Biochemist: What is the starting design, and how does it sit? I have these sequences.

Target, an SRPBCC domain-containing protein from Bacteroidota: MTNSYATSVEIMTSVPNVFEAICINLSNWWGKQDHKIDKEGIIFKVSWGEPWYQFKVIKFVKDEEVIWECIDANQKIKGLTGVEKEWVGTKIHWKLINLGNQKTLLEFKHEGLIPEFLCFDFCSSTWEHFLKESLVNYLTAES

Starting nanobody: QVQLVESGGGLVQPGRSLRLSCAASGYIPPYYRMAWYRQAPGKQRELVASIYHRRSTKYADSVKGRFTISRDNGKNTVYLQMNSLKPEDTAVYYCNVYFFDYWGQGTQVTVSS

In silico complex, binder last:
């Protein structure tokens, strides 16, 4: 795994708030979530109508780390063909570090999302937006 | 799956006001960016204002202080209140939601004496 998409975001909120946004409140800032994430082994779907991903939680450490494995997908991207299953087998790592003073460092990696994927440019740019704009605004807009 | 319909444009004299509406159908997560863009003839489409949910607003420098973007939770509608209109505000105005690549026909705003 040489060039998997990875980024980090410093968020002016507490670790538990970030963890809750990732595990319970995806529908507010990313996509419609059908099942909350409260333990390892949970299977859940995130959807936008026709496009969707199905994940299995393969690691769950409350307020610290969660890892999702994509186990099925129906990815649809305008102008791209053959991308429907590209995320299957990839892993999404969420790691939270308390920086003190109501600050959290989110370390994000989409293991297996590499430049050789047909969807890489679209998927990496939309992760940048959702993580650095939508999630941050969700967590800090009213705080 | 998401569709956007712009309305409220028209012909007005400089210094007057208009209120644009953007009605969305389908589900839009509350913290997706919704925005107004405009395109004058022969020019590139430019961002005018954006909003996340009901607050976190941003404006182009050329409209700051004159335009206000807002969102109505109950109607899934975004508004652009345009005050103190100038001839250089003449353009077709479009609304857009990040991630959903949908562009309607827009609504024409013409500011002319």
């Amino acid at each position: 795994m040489t060039n998997s998409y990875a980024t980090s975001v410093e968020i002016m909120t507490s670790v538990p708030n970030v963890f809750e946004a990732i595990c319970i409140n995806l529908s507010n800032w990313w996509g419609k979530q059908d099942h909350k994430i409260d333990k390892e082994g949970i299977i859940f779907k995130v959807s936008w109508g026709e496009p969707w991903y199905q994940f299995k939680v393969i690691k769950f450490v409350k307020d610290e780390e969660v890892i999702w494995e994509c186990i099925d997908a129906n990815q649809k991207i305008k102008g791209l063909t053959g991308v429907e299953k590209e995320w299957v087998g990839t892993k999404i790592h969420w790691k939270l570090i308390n920086l003190g003073n109501q600050k959290t460092l989110l370390e994000f990696k989409h293991e297996g999302l590499i430049p050789e994927f047909l969807c890489f440019d679209f998927c990496s740019s939309t992760w940048e937006h959702f993580l650095k704009e939508s999630l941050v605004n969700y967590l800090t807009a009213e705080s | 799956q998401v569709q956007l319909v712009e309305s409220g444009g028209g012909l007005v004299q400089p210094g007057r006001s208009l209120r644009l509406s953007c009605a969305a159908s389908g589900y839009i997560p509350p913290y997706y960016r919704m925005a107004w863009y405009r395109q004058a003839p022969g020019k590139q489409r430019e961002l005018v204002a954006s909003i996340y949910h009901r607050r976190s607003t941003k404006y182009a420098d050329s409209v700051k202080g004159r335009f206000t973007i807002s969102r109505d939770n109950g109607k899934n509608t975004v508004y652009l209140q345009m005050n103190s209109l100038k001839p250089e505000d003449t353009a077709v105005y479009y609304c857009n939601v990040y991630f959903f690549d949908y562009w309607g026909q827009g609504t024409q705003v013409t500011v002319s004496s």

Structural biologist: Structures and effects on binding all come from a prediction model, so they are plausible guesses, not measurements. Numbering is sequential along each chain, with no antibody scheme.

In the binder's CDR1, Tyr27 meets target Ser27 and Lys32. Binder Tyr31 lies against target Asn28, Trp29, Asn137 and Tyr138, while binder Tyr32 reaches target Trp29, Trp30, Trp48 and Phe130. Binder Arg33 and CDR2's Tyr52 engage target Glu133. CDR3's Tyr98 and Phe99 cover a largely aromatic target patch of Trp48, Phe122, Thr126, His129 and Phe130.

Biochemist: What does Y31I do?

Structural biologist: Predicted affinity decreases sharply. Binder Tyr31 hydrogen-bonds through its backbone to target Asn28 and Ser134, and with isoleucine the nanobody has no reliable placement. A short, branched side chain probably cannot replace the broad ring that supports this arrangement.

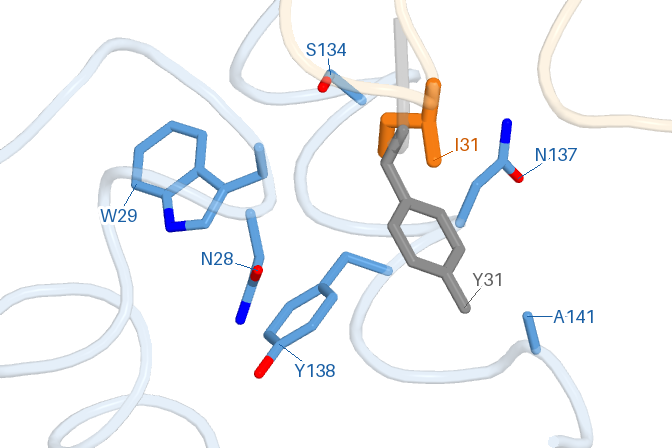
Y31I near target Asn28, Trp29 and Tyr138, with the old side chain gray, the new one orange and target residues blue. Only one of the repeated predictions is pictured each time, with dashes for its possible hydrogen bonds; the description keeps to bonds found in a majority of the models.

Biochemist: And Y31H/Y98Q/F99M?

Structural biologist: That candidate is computed to be strongly unfavorable. No dependable pose emerges. It alters the CDR1 tyrosine and removes both CDR3 rings from target Phe130, so the blame cannot be divided.

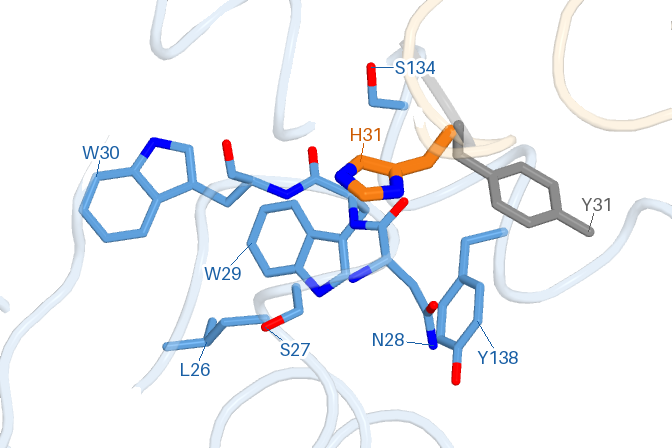
Y31H overlaid on the earlier pose, near target Asn28, Trp29 and Tyr138.

Biochemist: How about Y27V/P29V/Y98G?

Structural biologist: It is predicted to destabilize the complex severely. The binding mode becomes uncertain. The binder gives up rings against target Lys32 and His129, plus a proline that may stiffen CDR1, and any of these could matter.

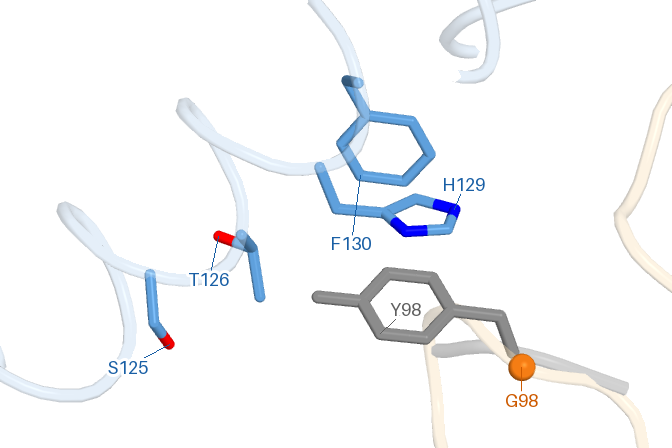
Y98G overlaid on the earlier pose, near target His129 and Phe130.

Biochemist: What happens with Y27E/F99Y?

Structural biologist: Predicted affinity drops steeply. Glutamate might seem to suit target Lys32, but it replaces a contacting ring, while binder position 99 brings a hydroxyl to the aromatic patch. The pose is too uncertain to separate their effects.

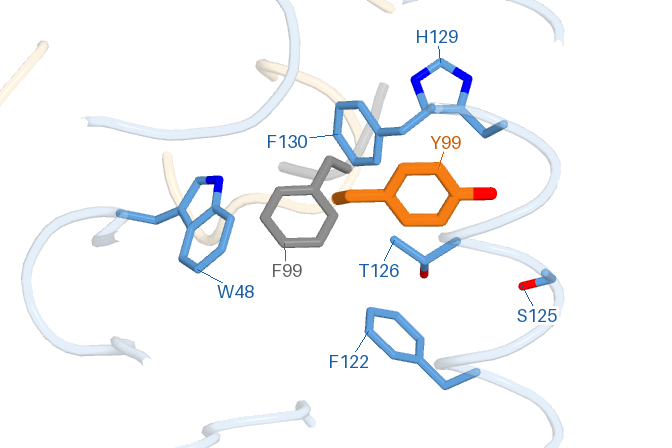
F99Y near target Trp48, Phe122 and Phe130.

Biochemist: And Y32N/Y52R/S56D?

Structural biologist: Predicted affinity is about unchanged, so the start remains the current lead. Binder Asn32 trades tyrosine's hydrogen bonds for others to target Trp29 and Ser134. Binder Arg52 makes a salt bridge with target Glu133, but binder Asp56 lacks serine's bond to target Asn137. Gains and losses may cancel.

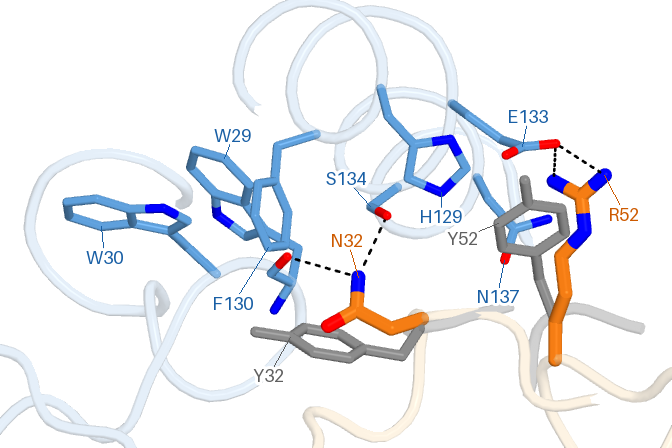
Y32N and Y52R near target Trp29, Glu133 and Ser134.

Biochemist: What about Y32G?

Structural biologist: It is computed to be favorable and becomes the current lead. The tyrosine's aromatic contacts and hydrogen bonds vanish, and glycine only grazes target Ser134. However, binder Tyr27 now rests against target Gly31 and Trp48, pairing backbones with the latter. Removing bulk plausibly lets CDR1 settle better.

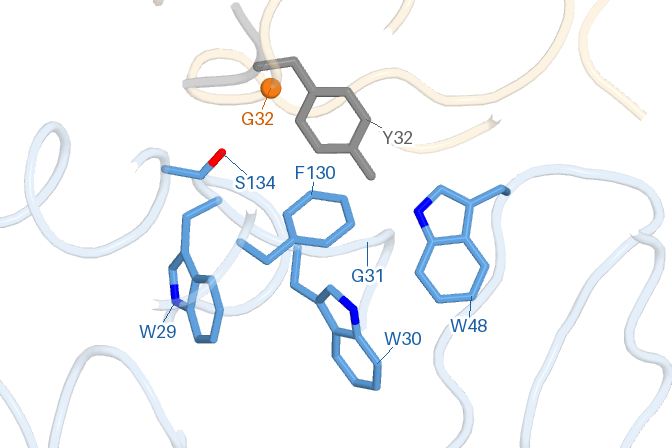
Y32G near target Trp29, Trp30, Trp48 and Phe130.

Biochemist: How does Y27E/Y31V fare?

Structural biologist: It is predicted to destabilize the complex greatly. Without the tyrosines facing target Trp48 and Tyr138, no convincing pose remains. Valine may fall short as isoleucine does at binder position 31, though the glutamate could also contribute.

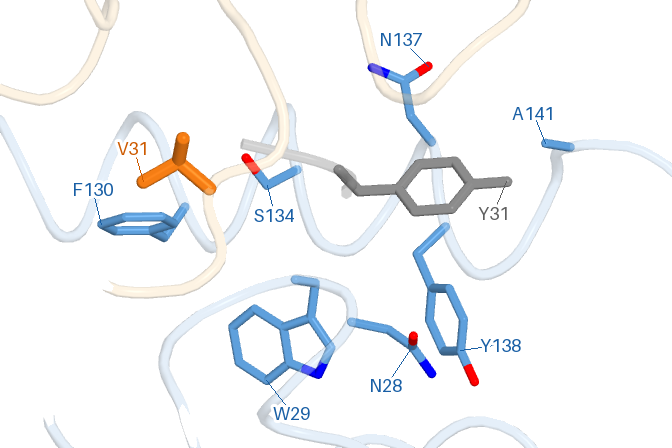
Y31V overlaid on the earlier pose, near target Asn28, Trp29 and Tyr138.

Biochemist: And P29M/F99I?

Structural biologist: Predicted affinity falls a long way. Binder Pro29 lies against target Trp29 and Trp30, and binder Phe99 against target Trp48. The replacements yield no trustworthy placement despite being hydrophobic, so shape or loop rigidity may matter.

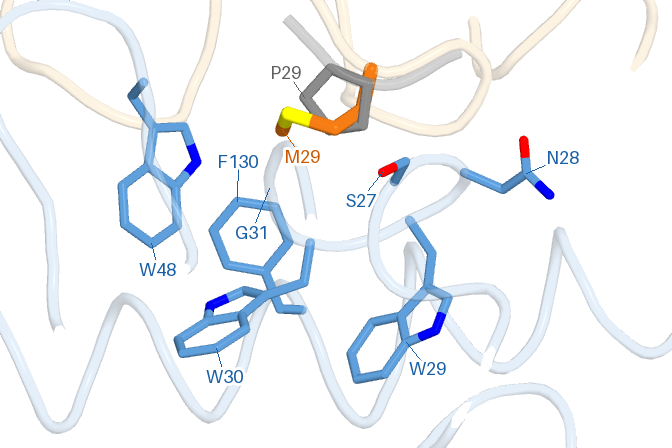
P29M near target Trp29 and Trp30.

Biochemist: What comes of Y27D/P29Y/Y98Q?

Structural biologist: The combination is computed to be highly unfavorable. The pose is unresolved. Polar side chains replace the rings at target Trp48 and His129, and a bulky ring replaces the compact proline, leaving no single culprit.

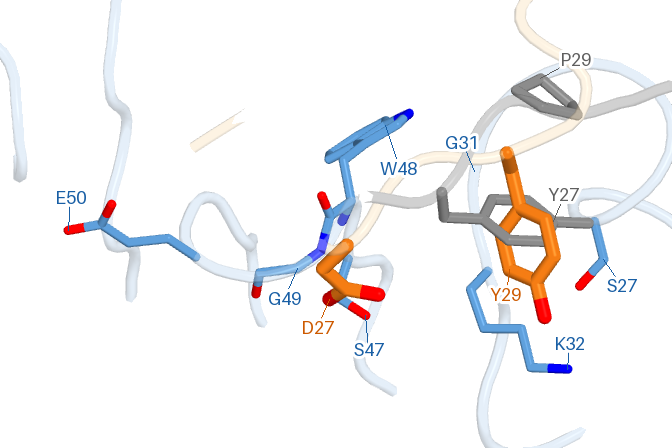
Y27D and P29Y overlaid on the earlier pose, near target Ser27, Lys32 and Trp48.

Biochemist: What about F99Y/F100Y?

Structural biologist: It is computed to be roughly neutral and is not kept. Binder residue 99 moves its contact from target Trp48 to Thr126. Binder residue 100, previously without a steady partner, just brushes target Phe122. Tyrosine being tolerated here casts suspicion on the glutamate in Y27E/F99Y, although the background differs.

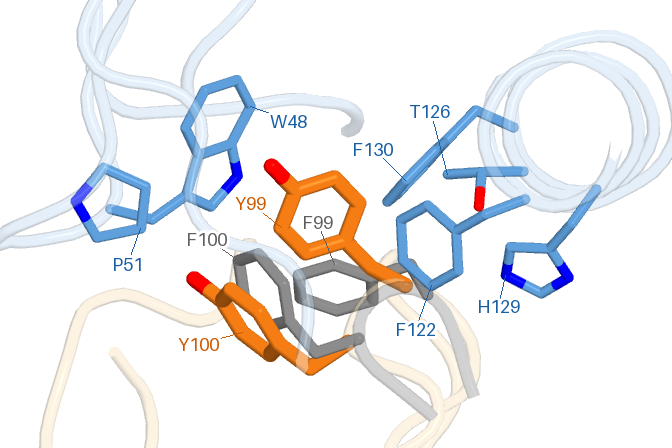
F99Y and F100Y near target Trp48, Phe122 and Thr126.

Biochemist: And R55K/Y102E?

Structural biologist: Predicted affinity hardly moves, and the current lead stands. Binder position 55 in CDR2 loses a marginal contact with target Glu142. Binder Glu102 in CDR3 touches target Lys78 as tyrosine does, without forming a salt bridge. Both positions look peripheral.

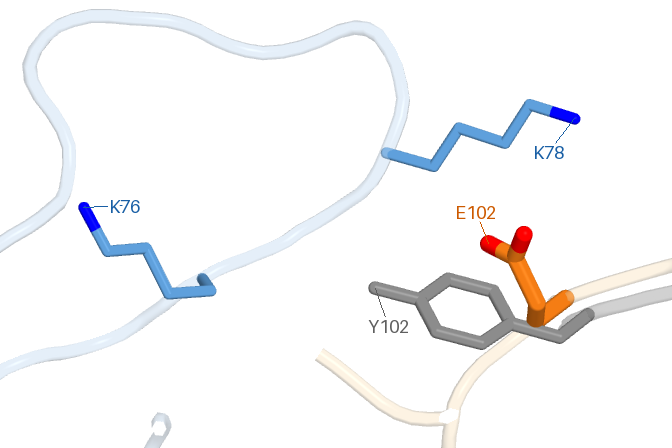
Y102E near target Lys76 and Lys78.

Biochemist: What does G26Q/Y27F do?

Structural biologist: It is predicted to leave stability about the same, so neither mutation stays. Binder Gln26 adds contact with target Trp48 and Pro51. Binder Phe27 loses the hydrogen bond to target Ser27 but keeps its place against target Gly31, Lys32 and Trp48. The ring seems to matter more than the hydroxyl, unless glutamine is compensating.

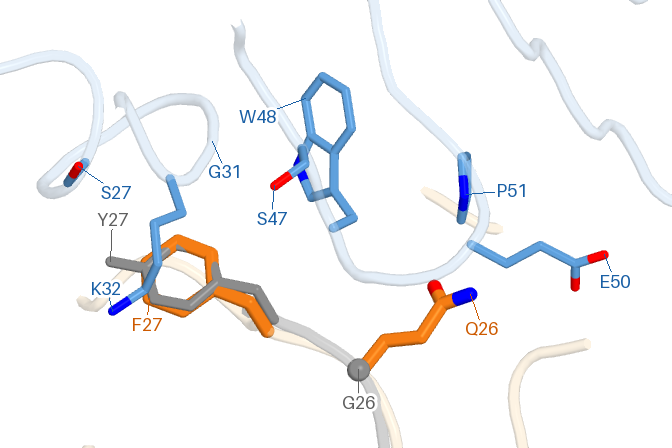
G26Q and Y27F near target Lys32, Trp48 and Pro51.

Biochemist: How about R33N/Y52R?

Structural biologist: Predicted affinity decreases. Binder Asn33 stays by target His129 and adds a hydrogen bond to target Glu133, while binder residue 52 switches from that glutamate to target Asn137. Hydrogen bonds remain available, so these contacts do not clearly explain the decline.

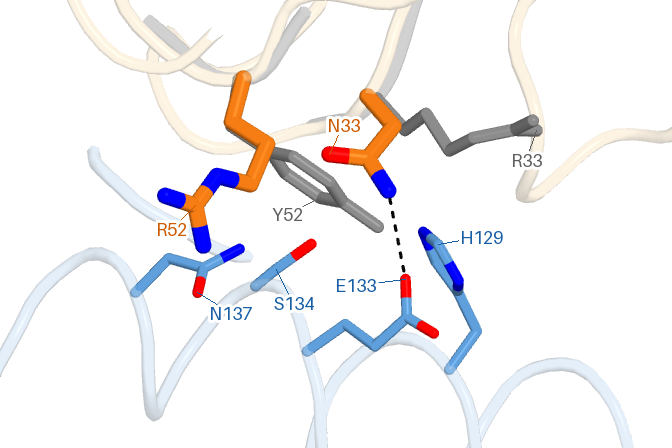
R33N and Y52R near target His129, Glu133 and Asn137.

Biochemist: And S56R/F99G/F100W?

Structural biologist: This candidate is predicted to stabilize the complex, making it the current lead. Binder positions 56 and 100 have no steady contacts beforehand. Now the long arginine hydrogen-bonds to target Asn137 and the Thr140 backbone, and the tryptophan lies against target Phe122 and Thr126, bonding to the threonine. Binder Gly99 gives up target Trp48 but may make room for its neighbor. The credit belongs to the set.

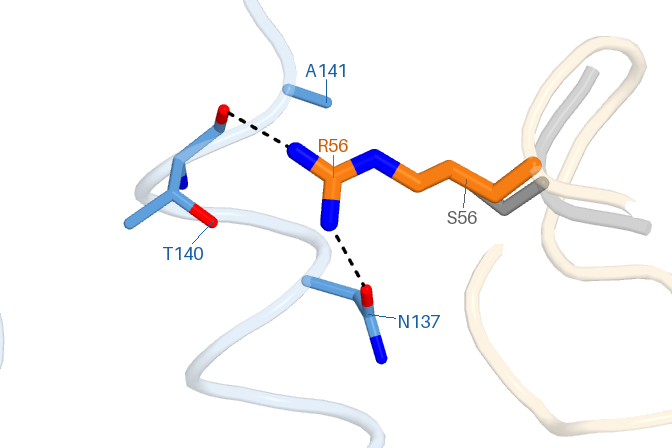
S56R near target Asn137, Thr140 and Ala141.

Biochemist: What happens with Y27L/Y98R?

Structural biologist: A large decrease in affinity is predicted. The nanobody finds no reliable position without its rings against target Trp48 and target His129 and Phe130. Leucine and arginine may fit these surfaces poorly, but neither is tested alone.

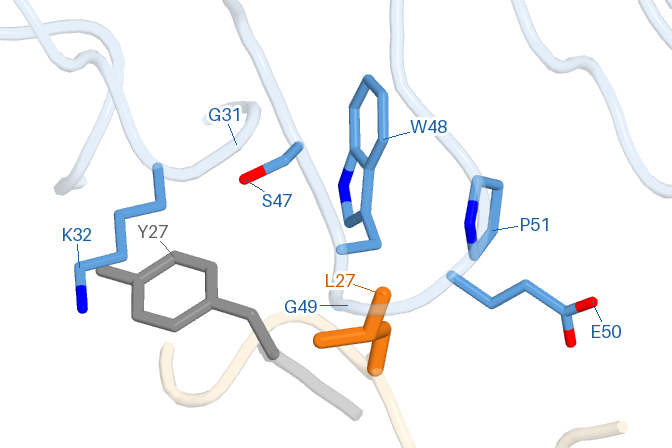
Y27L overlaid on the earlier pose, near target Gly31, Lys32 and Trp48.

Biochemist: And G32D/R55K?

Structural biologist: Predicted affinity increases, and this becomes the current lead. Binder Asp32 hydrogen-bonds to target His129 and touches target Phe130, where glycine offers almost nothing. Binder Lys55 drops arginine's contacts with target Glu142 and Ser143. The pose shifts, bringing binder Trp100 against target Trp48 and Pro51. A compact polar residue plausibly suits position 32, though the lysine and the shift may contribute.

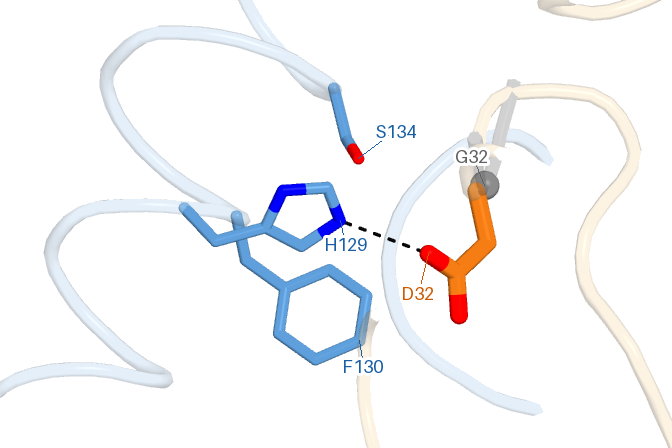
G32D near target His129, Phe130 and Ser134.

Biochemist: What about Y31F/W100M?

Structural biologist: It is computed to be very unfavorable. Binder Phe31 keeps target Asn137, Tyr138 and Ala141 but loses Asn28, Trp29 and Ser134, including the backbone hydrogen bonds. Binder Met100 holds none of tryptophan's contacts around target Trp48, Tyr53 and Phe122. Either loss could be costly.

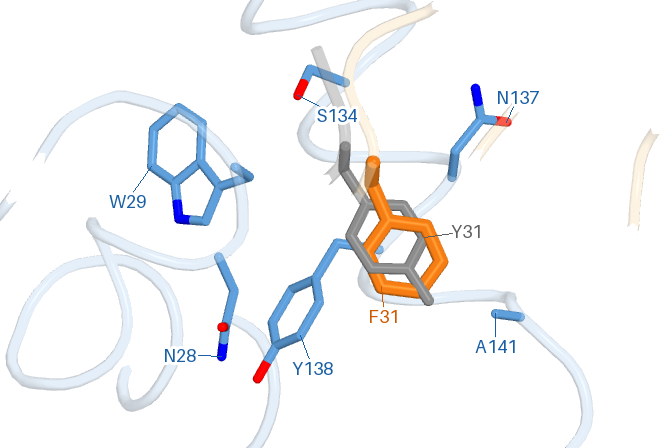
Y31F near target Asn28, Trp29, Ser134 and Tyr138.

Biochemist: Which design is best overall?

Structural biologist: The one carrying Y32D/R55K/S56R/F99G/F100W. Its predicted affinity is far above the start's, with moderate confidence in the interface.

Final nanobody: QVQLVESGGGLVQPGRSLRLSCAASGYIPPYDRMAWYRQAPGKQRELVASIYHRKRTKYADSVKGRFTISRDNGKNTVYLQMNSLKPEDTAVYYCNVYGWDYWGQGTQVTVSS

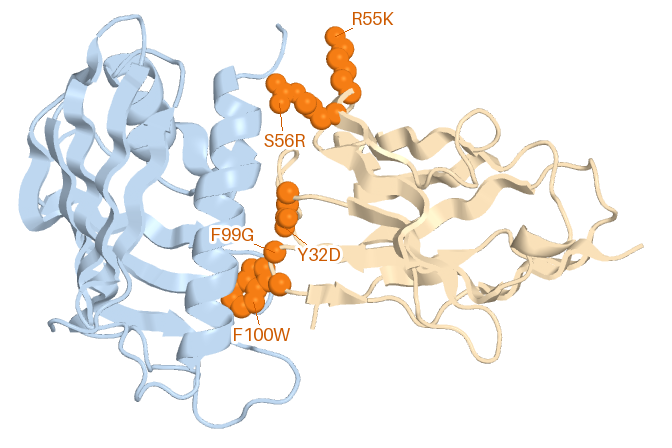
The final complex, with the target pale blue, the binder pale orange and side chains that differ from the start as orange spheres.

Biochemist: So what does this target want from a binder?

Structural biologist: The predictions favor a CDR1 with an aromatic ring at 27 against target Trp48, proline at 29 beside target Trp29 and Trp30, and tyrosine at 31 between target Asn28 and Tyr138. Binder position 32 does better small, with aspartate able to reach target His129.

In CDR3, they favor Tyr98 against target His129, and Gly99 with Trp100, whose large ring spans target Trp48, Pro51, Tyr53 and Phe122. In CDR2, they favor Tyr52 at target Glu133 and Arg56 at target Asn137.

They argue against nonaromatic residues at binder positions 27 and 98, replacing binder Pro29 or Tyr31, and methionine in place of binder Trp100. Only positions 31 and 32 are changed in isolation, so the other preferences are inferred from combinations.